Mutational analysis of a nanobody designed against a putative secreted protein

The target was a putative secreted protein from Actinomycetes.

Target sequence: MAKPVRARRLTEDEGRRLLNYVRRGKQGTIRMRRAMITLASSSGTPAPSIARLVAADPDTVRDVIHDFNARGLAALGPS

Starting nanobody, numbered sequentially along the chain: QVQLVESGGGLVQAGGSLRLSCAASRSISSYNVMGWYRQAPGKQRELVADIFGDYLKVYADSVKGRFTIARDNAKNTAYLQMNSLKPEDTAVYYCNALKLSADLDELWGQGTQVTVSS

Predicted complex (target, then binder):
């Protein structure tokens, strides 16, 4: 069984900024989907469940989580 | 369909405390974000606090240190403890729940009035 991947705990500033992207951002963009994946993973939702919720490939979800853990908010891509 | 009902509002003197509750008609465990917003007459609705998952709390600068958000999934309830209340906190307070999904599922309560007299 592969080791589960999870986004690290967010700082308050990271949480505020990610929630703002989700609440105010343009629906259907890659940045929106990455923000949703990151938030859901950091709150404890397993990657397979996230993939179903956001209609994404599980490998894409895992890659987003790994990228966030490596690069923080820069992983969401250009704004 | 999940419905949110706020309670605990009322009239309180400045410096006092109130505890708001937001009861959901069904399970809220799938709602990643619970929050409180407020709207004063003639102003836009503003975020007061979000609780994300079981650990992350985000507050408006104007309430930080005075208000505490919490949630209890077993009781399908979110709470807002409001201490050191000021007349500027007078507003209708709304409970909000957000499910992170492709279509974003967002719920709003009907609101509860909080009035802080000087």
């Amino acid at each position: 069984m592969a080791k589960p991947v999870r986004a690290r705990r967010l700082t308050e500033d990271e949480g505020r900024r990610l929630l703002n992207y989700v609440r105010r951002g343009k629906q259907g963009t890659i940045r929106m989907r990455r923000a949703m994946i990151t938030l859901a993973s950091s709150s404890g939702t397993p990657a397979p469940s996230i993939a179903r919720l956001v209609a994404a490939d599980p490998d894409t979800v895992r890659d987003v989580i790994h990228d966030f853990n490596a690069r923080g908010l820069a992983a969401l891509g250009p704004s | 369909q999940v419905q949110l009902v706020e309670s605990g509002g009322g009239l309180v003197q400045a410096g006092g405390s109130l505890r708001l509750s937001c009861a959901a008609s069904r399970s809220i465990s799938s709602y990643n974000v619970m929050g409180w917003y407020r709207q004063a007459p003639g102003k836009q609705r503003e975020l007061v606090a979000d609780i994300f998952g079981d650990y992350l709390k985000v507050y408006a600068d104007s309430v930080k240190g005075r208000f505490t958000i919490a949630r209890d999934n077993a009781k399908n309830t979110a709470y807002l403890q409001m201490n050191s209340l000021k007349p500027e906190d007078t507003a209708v307070y709304y409970c909000n729940a957000l499910k992170l999904s492709a279509d974003l599922d967002e719920l709003w309560g009907q609101g509860t009035q909080v009035t802080v007299s000087s």

All structures and binding outcomes described here were predicted computationally, and none was measured.

Design 1 introduced Y55F/L56Y into CDR2. Y55 had rested against target R9 and hydrogen-bonded to S42 and the L10 backbone, while L56 had contacted target L10 and E12. In the prediction, this variant looked like a worse binder than the parent sequence, which was retained. F55 made no stable contact, whereas Y56 lay against target L10, S42 and S43 and bonded to the S42 backbone. These contacts apparently did not make up for those lost.

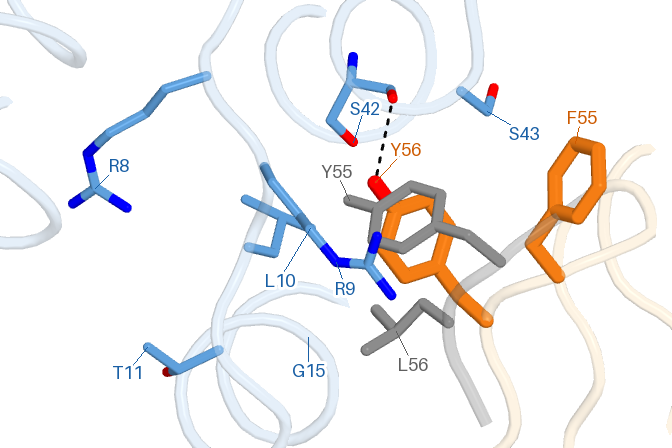
Y55F/L56Y near target R9, L10, S42 and S43, with old side chains in gray, new ones in orange and target residues in blue. Throughout, dashed lines are the polar contacts of just the one model drawn; the description keeps to bonds found in a majority of the models.

Design 2, N96Q, lengthened a CDR3 side chain that had hydrogen-bonded to target R23. Predicted affinity was essentially unaltered, and the mutation was not kept. Q96 preserved the bond, suggesting that either amide could serve. Elsewhere, binder S101 reached target L53, and binder E106 lost its salt bridge to R23.

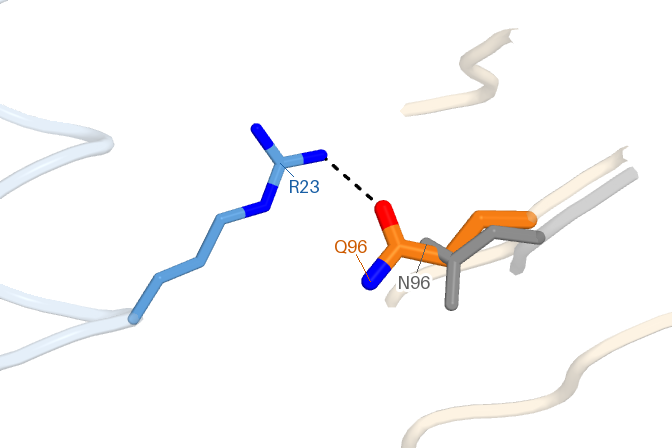
N96Q beside target R23.

Design 3, E106R, reversed the charge of the CDR3 glutamate paired with target R23. Modelled binding remained comparable, and the parent sequence stood. R106 hydrogen-bonded to the R23 backbone, which may have offset the loss of the salt bridge.

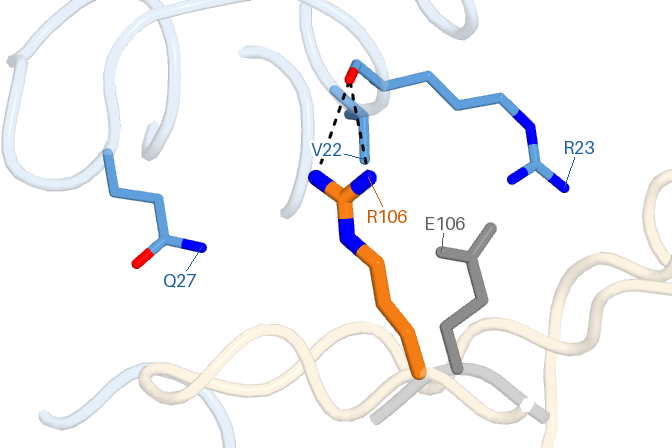
E106R with target V22, R23 and Q27.

Design 4 carried K57R/V58H in CDR2. K57 had grazed target E12, and V58 had lain against target R16. The variant was predicted to be a better binder and became the parent sequence. R57 had no stable contact, and H58 only brushed E12 and R16. Elsewhere, binder N32 gained a hydrogen bond to target T45, binder D54 a salt bridge to target R9, and binder L56 a contact with target T11, while binder Y37 and D50 released target R23. The benefit may have come from this wider adjustment and could not be assigned to either mutation.

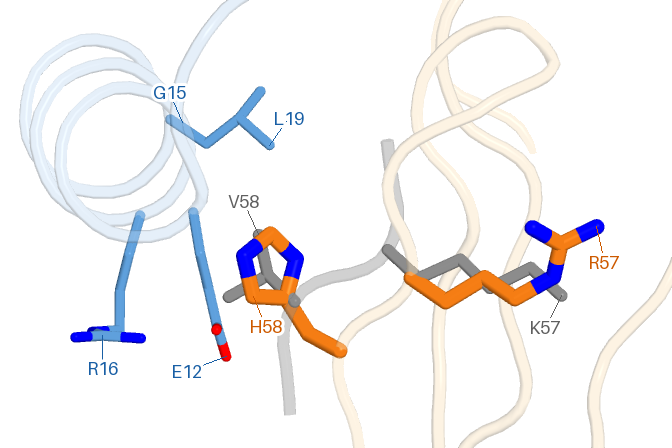
K57R/V58H near target E12, G15, R16 and L19.

Design 5 combined N32S/H58Y. N32, in CDR1, had hydrogen-bonded to target S43 and T45, and H58 had lightly touched target E12 and R16. Predicted affinity was severely compromised, and the pair was dropped. S32 had no stable partner, while Y58 lay against R16. Among other shifts, binder F52 lost contact with target L10 and S42. Serine may have been too short to replace asparagine, although the two effects were not separated.

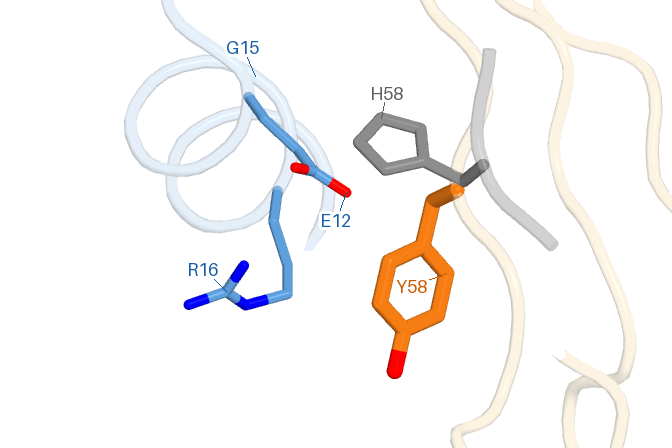
H58Y near target E12, G15 and R16.

Design 6, N32A, removed the amide that bonded to target S43 and T45, with no accompanying mutation. Computed binding deteriorated, so N32 was retained. A32 made no lasting contact, and binder D54 and S101 lost their hold on target R9 and L53, respectively. As with serine, the result suggested that this polar patch favored a hydrogen-bonding group with sufficient reach.

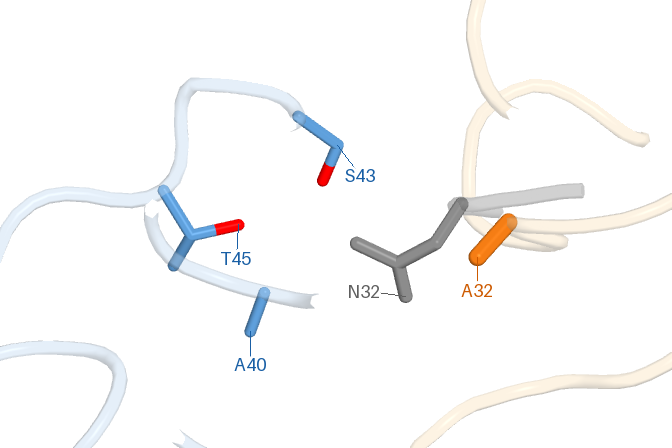
N32A with target A40, S43 and T45.

Design 7, S101M, enlarged a CDR3 residue that had rested on target L53. The variant looked like a worse binder in the model and was discarded. M101 only skimmed target M36 and L53, and the bonds from binder N32 to target T45 and from binder D54 to target R9 disappeared. The longer side chain may have shifted how the nanobody sat.

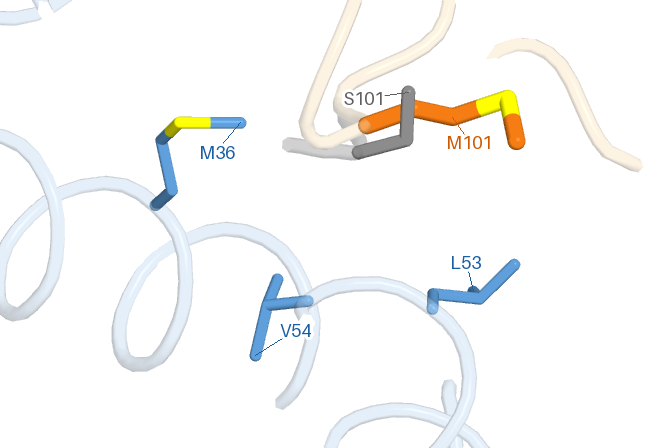
S101M near target M36, L53 and V54.

Design 8, Y59E, placed a charge at a CDR2 position with no stable target contact in the parent sequence. Predicted affinity was compromised, and Y59 was kept. E59 also made no contact, but binder N32, F52 and D54 lost interactions with target T45, L19 and R9, respectively. Direct contacts did not explain the result, so the effect was presumably indirect.

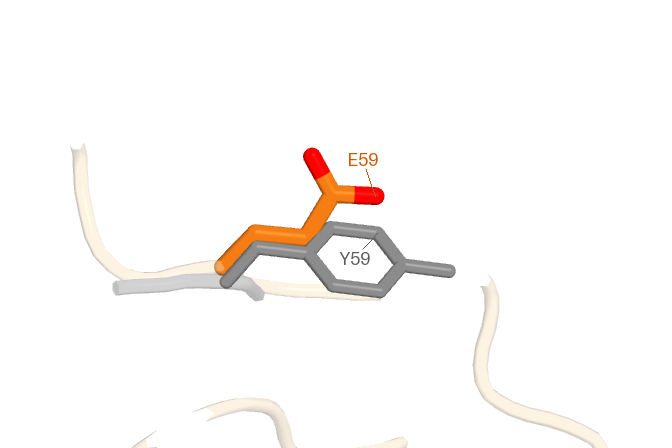
Y59E, with no target residue close enough to be drawn.

Design 9 introduced L98D/A102Y into CDR3. L98 had grazed target R23, while A102 had contacted target V54 and formed a backbone-to-backbone hydrogen bond with target L53. Modelled binding deteriorated sharply, and neither mutation was kept. The complex could not be placed reliably, so new contacts were unknown. Crowding by tyrosine or the exchange of a hydrophobic side chain for a charge could each have contributed.

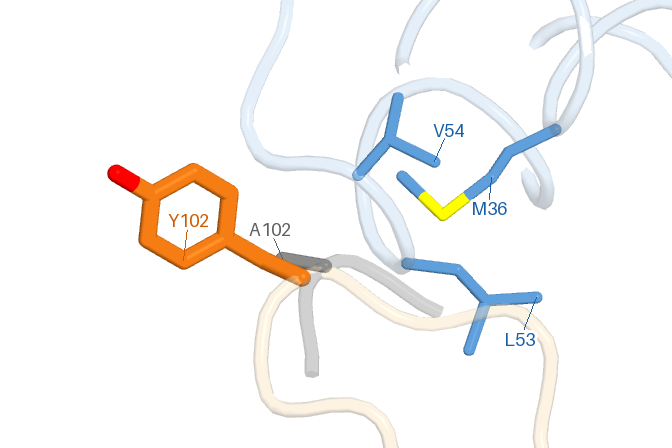
A102Y near target M36, L53 and V54.

Design 10 tested Y55F alone, removing the hydroxyl from the tyrosine that contacted target R9 and bonded to S42 and the L10 backbone. The variant was predicted to be a far worse binder than the parent sequence and was set aside. No dependable binding orientation emerged. Because the ring was preserved, the result pointed to hydrogen bonding by the hydroxyl as an important anchor.

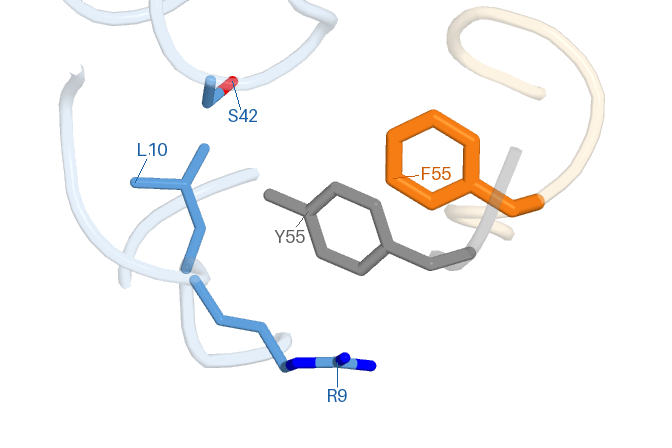
Y55F with target R9, L10 and S42.

Design 11, M34L, changed a CDR1 residue that had no persistent contact with the target. Predicted affinity improved, and M34L joined K57R/V58H in the parent sequence. L34 did not engage the target either, so contacts did not account for the gain. Leucine may have supported the binding loops from within the nanobody.

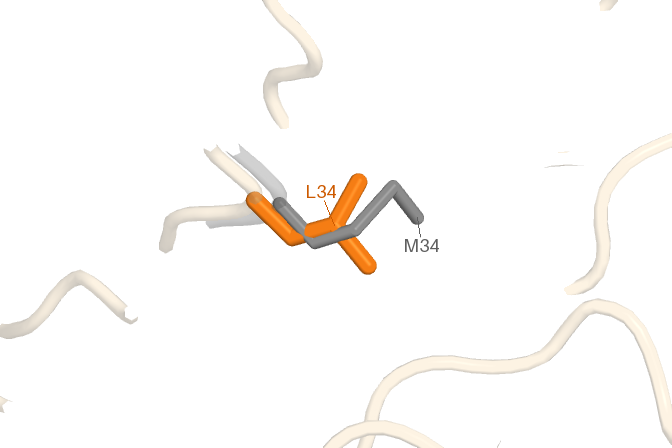
M34L, with no target residue within drawing distance.

Design 12 carried L104I/E106Q in CDR3. L104 had lain against target V22, and E106 had formed a salt bridge with target R23. Computed binding deteriorated, and the parent sequence was retained. I104 touched target V22 and M36, but Q106 had no stable partner. Binder N96, S101 and A102 also lost contacts with target R23, L53 and V54, respectively, although binder D50 regained its bridge to R23. The pair appeared to loosen CDR3; since E106R had been tolerated, loss of the negative charge alone seemed an insufficient explanation.

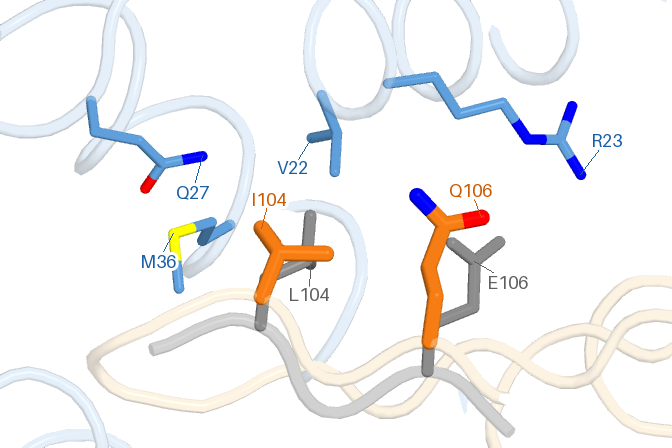
L104I/E106Q near target V22, R23, Q27 and M36.

Design 13, Y55V/L104D, replaced the tyrosine at target R9, L10 and S42 and the leucine at target V22. In the prediction, it looked like a much worse binder, and it was discarded. No reliable complex was obtained. Loss of the tyrosine might have sufficed, given design 10, so any cost of placing aspartate beside hydrophobic V22 remained unresolved.

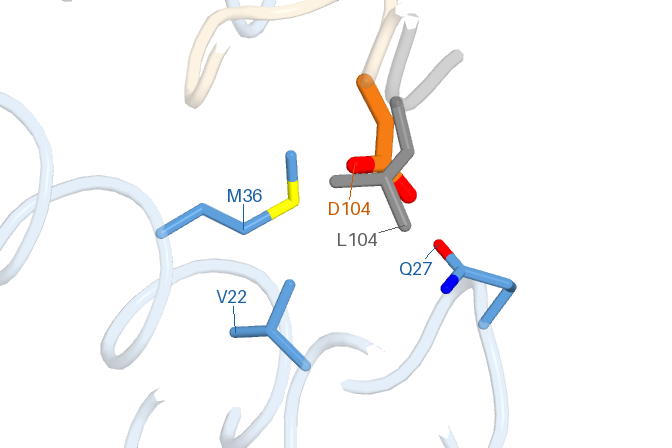
L104D laid onto the parent's pose, near target V22, Q27 and M36.

Design 14, L100Y, enlarged the CDR3 leucine that sat against target L39 and A40. Predicted affinity was severely compromised, and L100 stayed. The binding orientation was too uncertain to assign contacts. This hydrophobic patch probably could not accommodate a larger, rigid side chain with a polar tip.

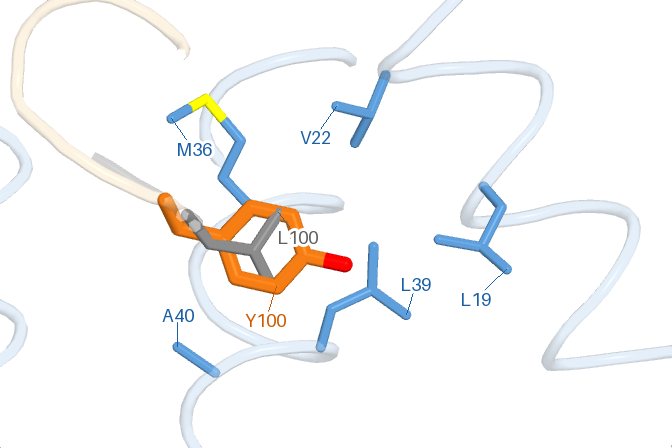
L100Y among target L19, V22, M36, L39 and A40.

Design 15, F52L, replaced a CDR2 ring that had contacted target L10, L19, L39, S42 and S43. Modelled binding improved, and the mutation entered the parent sequence. L52 touched only L39 and S43, so added contact at this position did not explain the gain. The smaller side chain may have let neighboring residues settle more favorably.

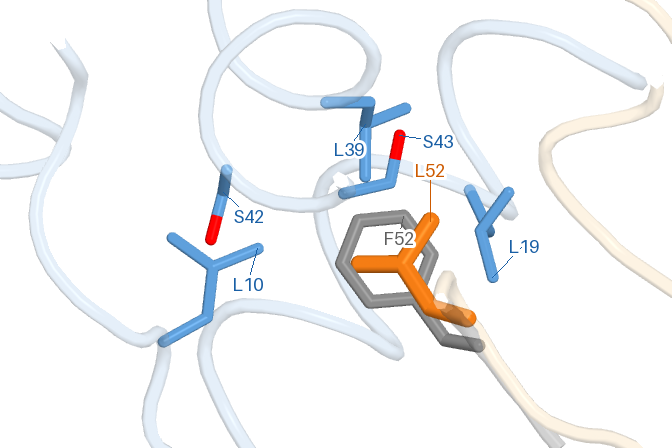
F52L among target L10, L19, L39, S42 and S43.

Design 16 combined L56I/A102S. L56 had lain along target L10, T11 and E12, and A102 had contacted target V54 and bonded to the L53 backbone. The variant was predicted to be a far worse binder and was not kept. S102 preserved the alanine's contacts, whereas I56 retained only L10, and binder H58 lost a hydrogen bond it had formed with target E12. This hinted that β-branched isoleucine fitted poorly, but neither mutation was tested alone.

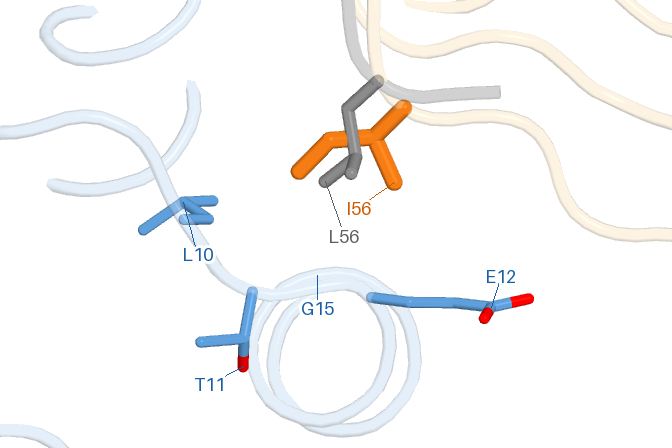
L56I near target L10, T11, E12 and G15.

Design 17, Y55H, substituted a smaller polar ring for the tyrosine that lay on target R9 and bonded to S42 and the L10 backbone. Predicted affinity was compromised, and Y55 was retained. H55 kept the R9 contact without the hydrogen bonds, and binder L56 lost contact with target T11. Histidine was probably too short to reach the tyrosine's partners.

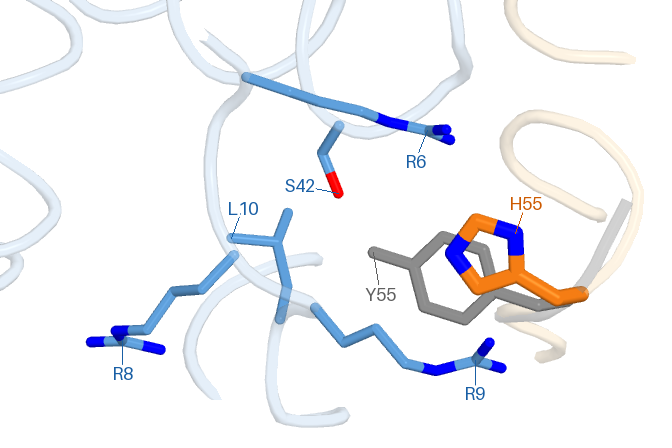
Y55H near target R8, R9, L10 and S42.

Design 18, N32D/Y55F, altered the asparagine bonded to target S43 and T45 and the tyrosine at target R9, L10 and S42. Computed binding deteriorated greatly, and the parent sequence stood. D32 bonded only to S43, F55 kept only the R9 contact, and binder H58 lost its bond to target E12. The missing hydroxyl was again a likely cause, leaving the contribution of N32D uncertain.

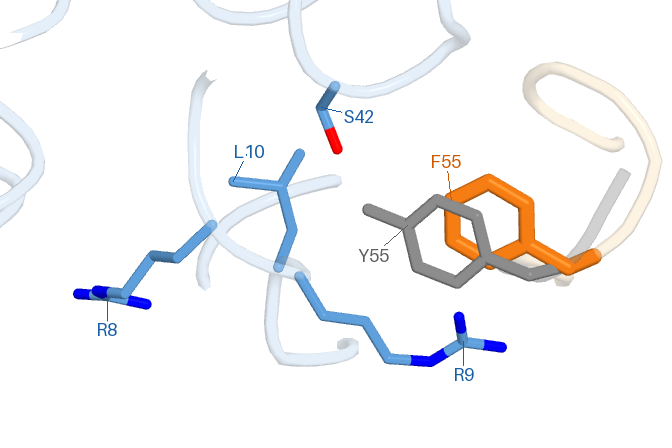
Y55F near target R8, R9, L10 and S42.

The best design carried M34L/F52L/K57R/V58H and was predicted, with a confidently modelled interface, to bind far better than the starting nanobody.

Final sequence: QVQLVESGGGLVQAGGSLRLSCAASRSISSYNVLGWYRQAPGKQRELVADILGDYLRHYADSVKGRFTIARDNAKNTAYLQMNSLKPEDTAVYYCNALKLSADLDELWGQGTQVTVSS

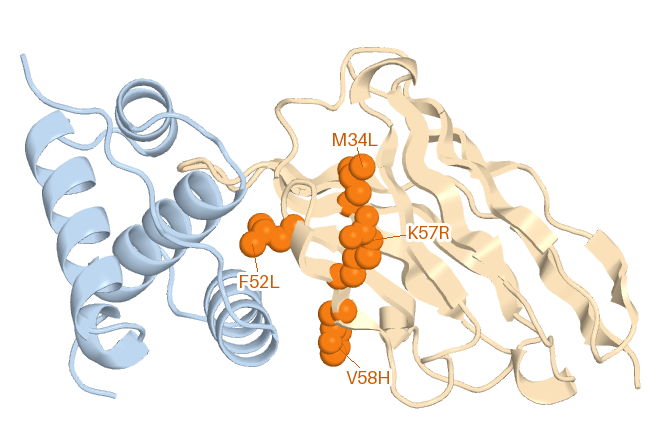
The final complex, with the target in pale blue, the binder in pale orange and the side chains that differ from the start as orange spheres.

Overall, the predictions favored a binder with tyrosine at position 55, lying on target R9 and bonding to S42 and the L10 backbone, and asparagine at 32, reaching target S43 and T45. Leucine was preferred over the aromatic alternatives at 52 and 100, around target L39. Binder L56 along target L10 to E12, A102 at target L53 and V54, and L104 on target V22 also carried the interface, although they were mutated only in pairs. Target R23 accepted either amide at binder position 96 and either charge at 106. The predictions also favored binder L34, away from the interface, and the R57/H58 pair, whose histidine ultimately engaged target E12 and R16. They argued against removing the hydroxyl at 55 or the amide at 32, adding bulk at 100 or 101, and placing glutamate at 59.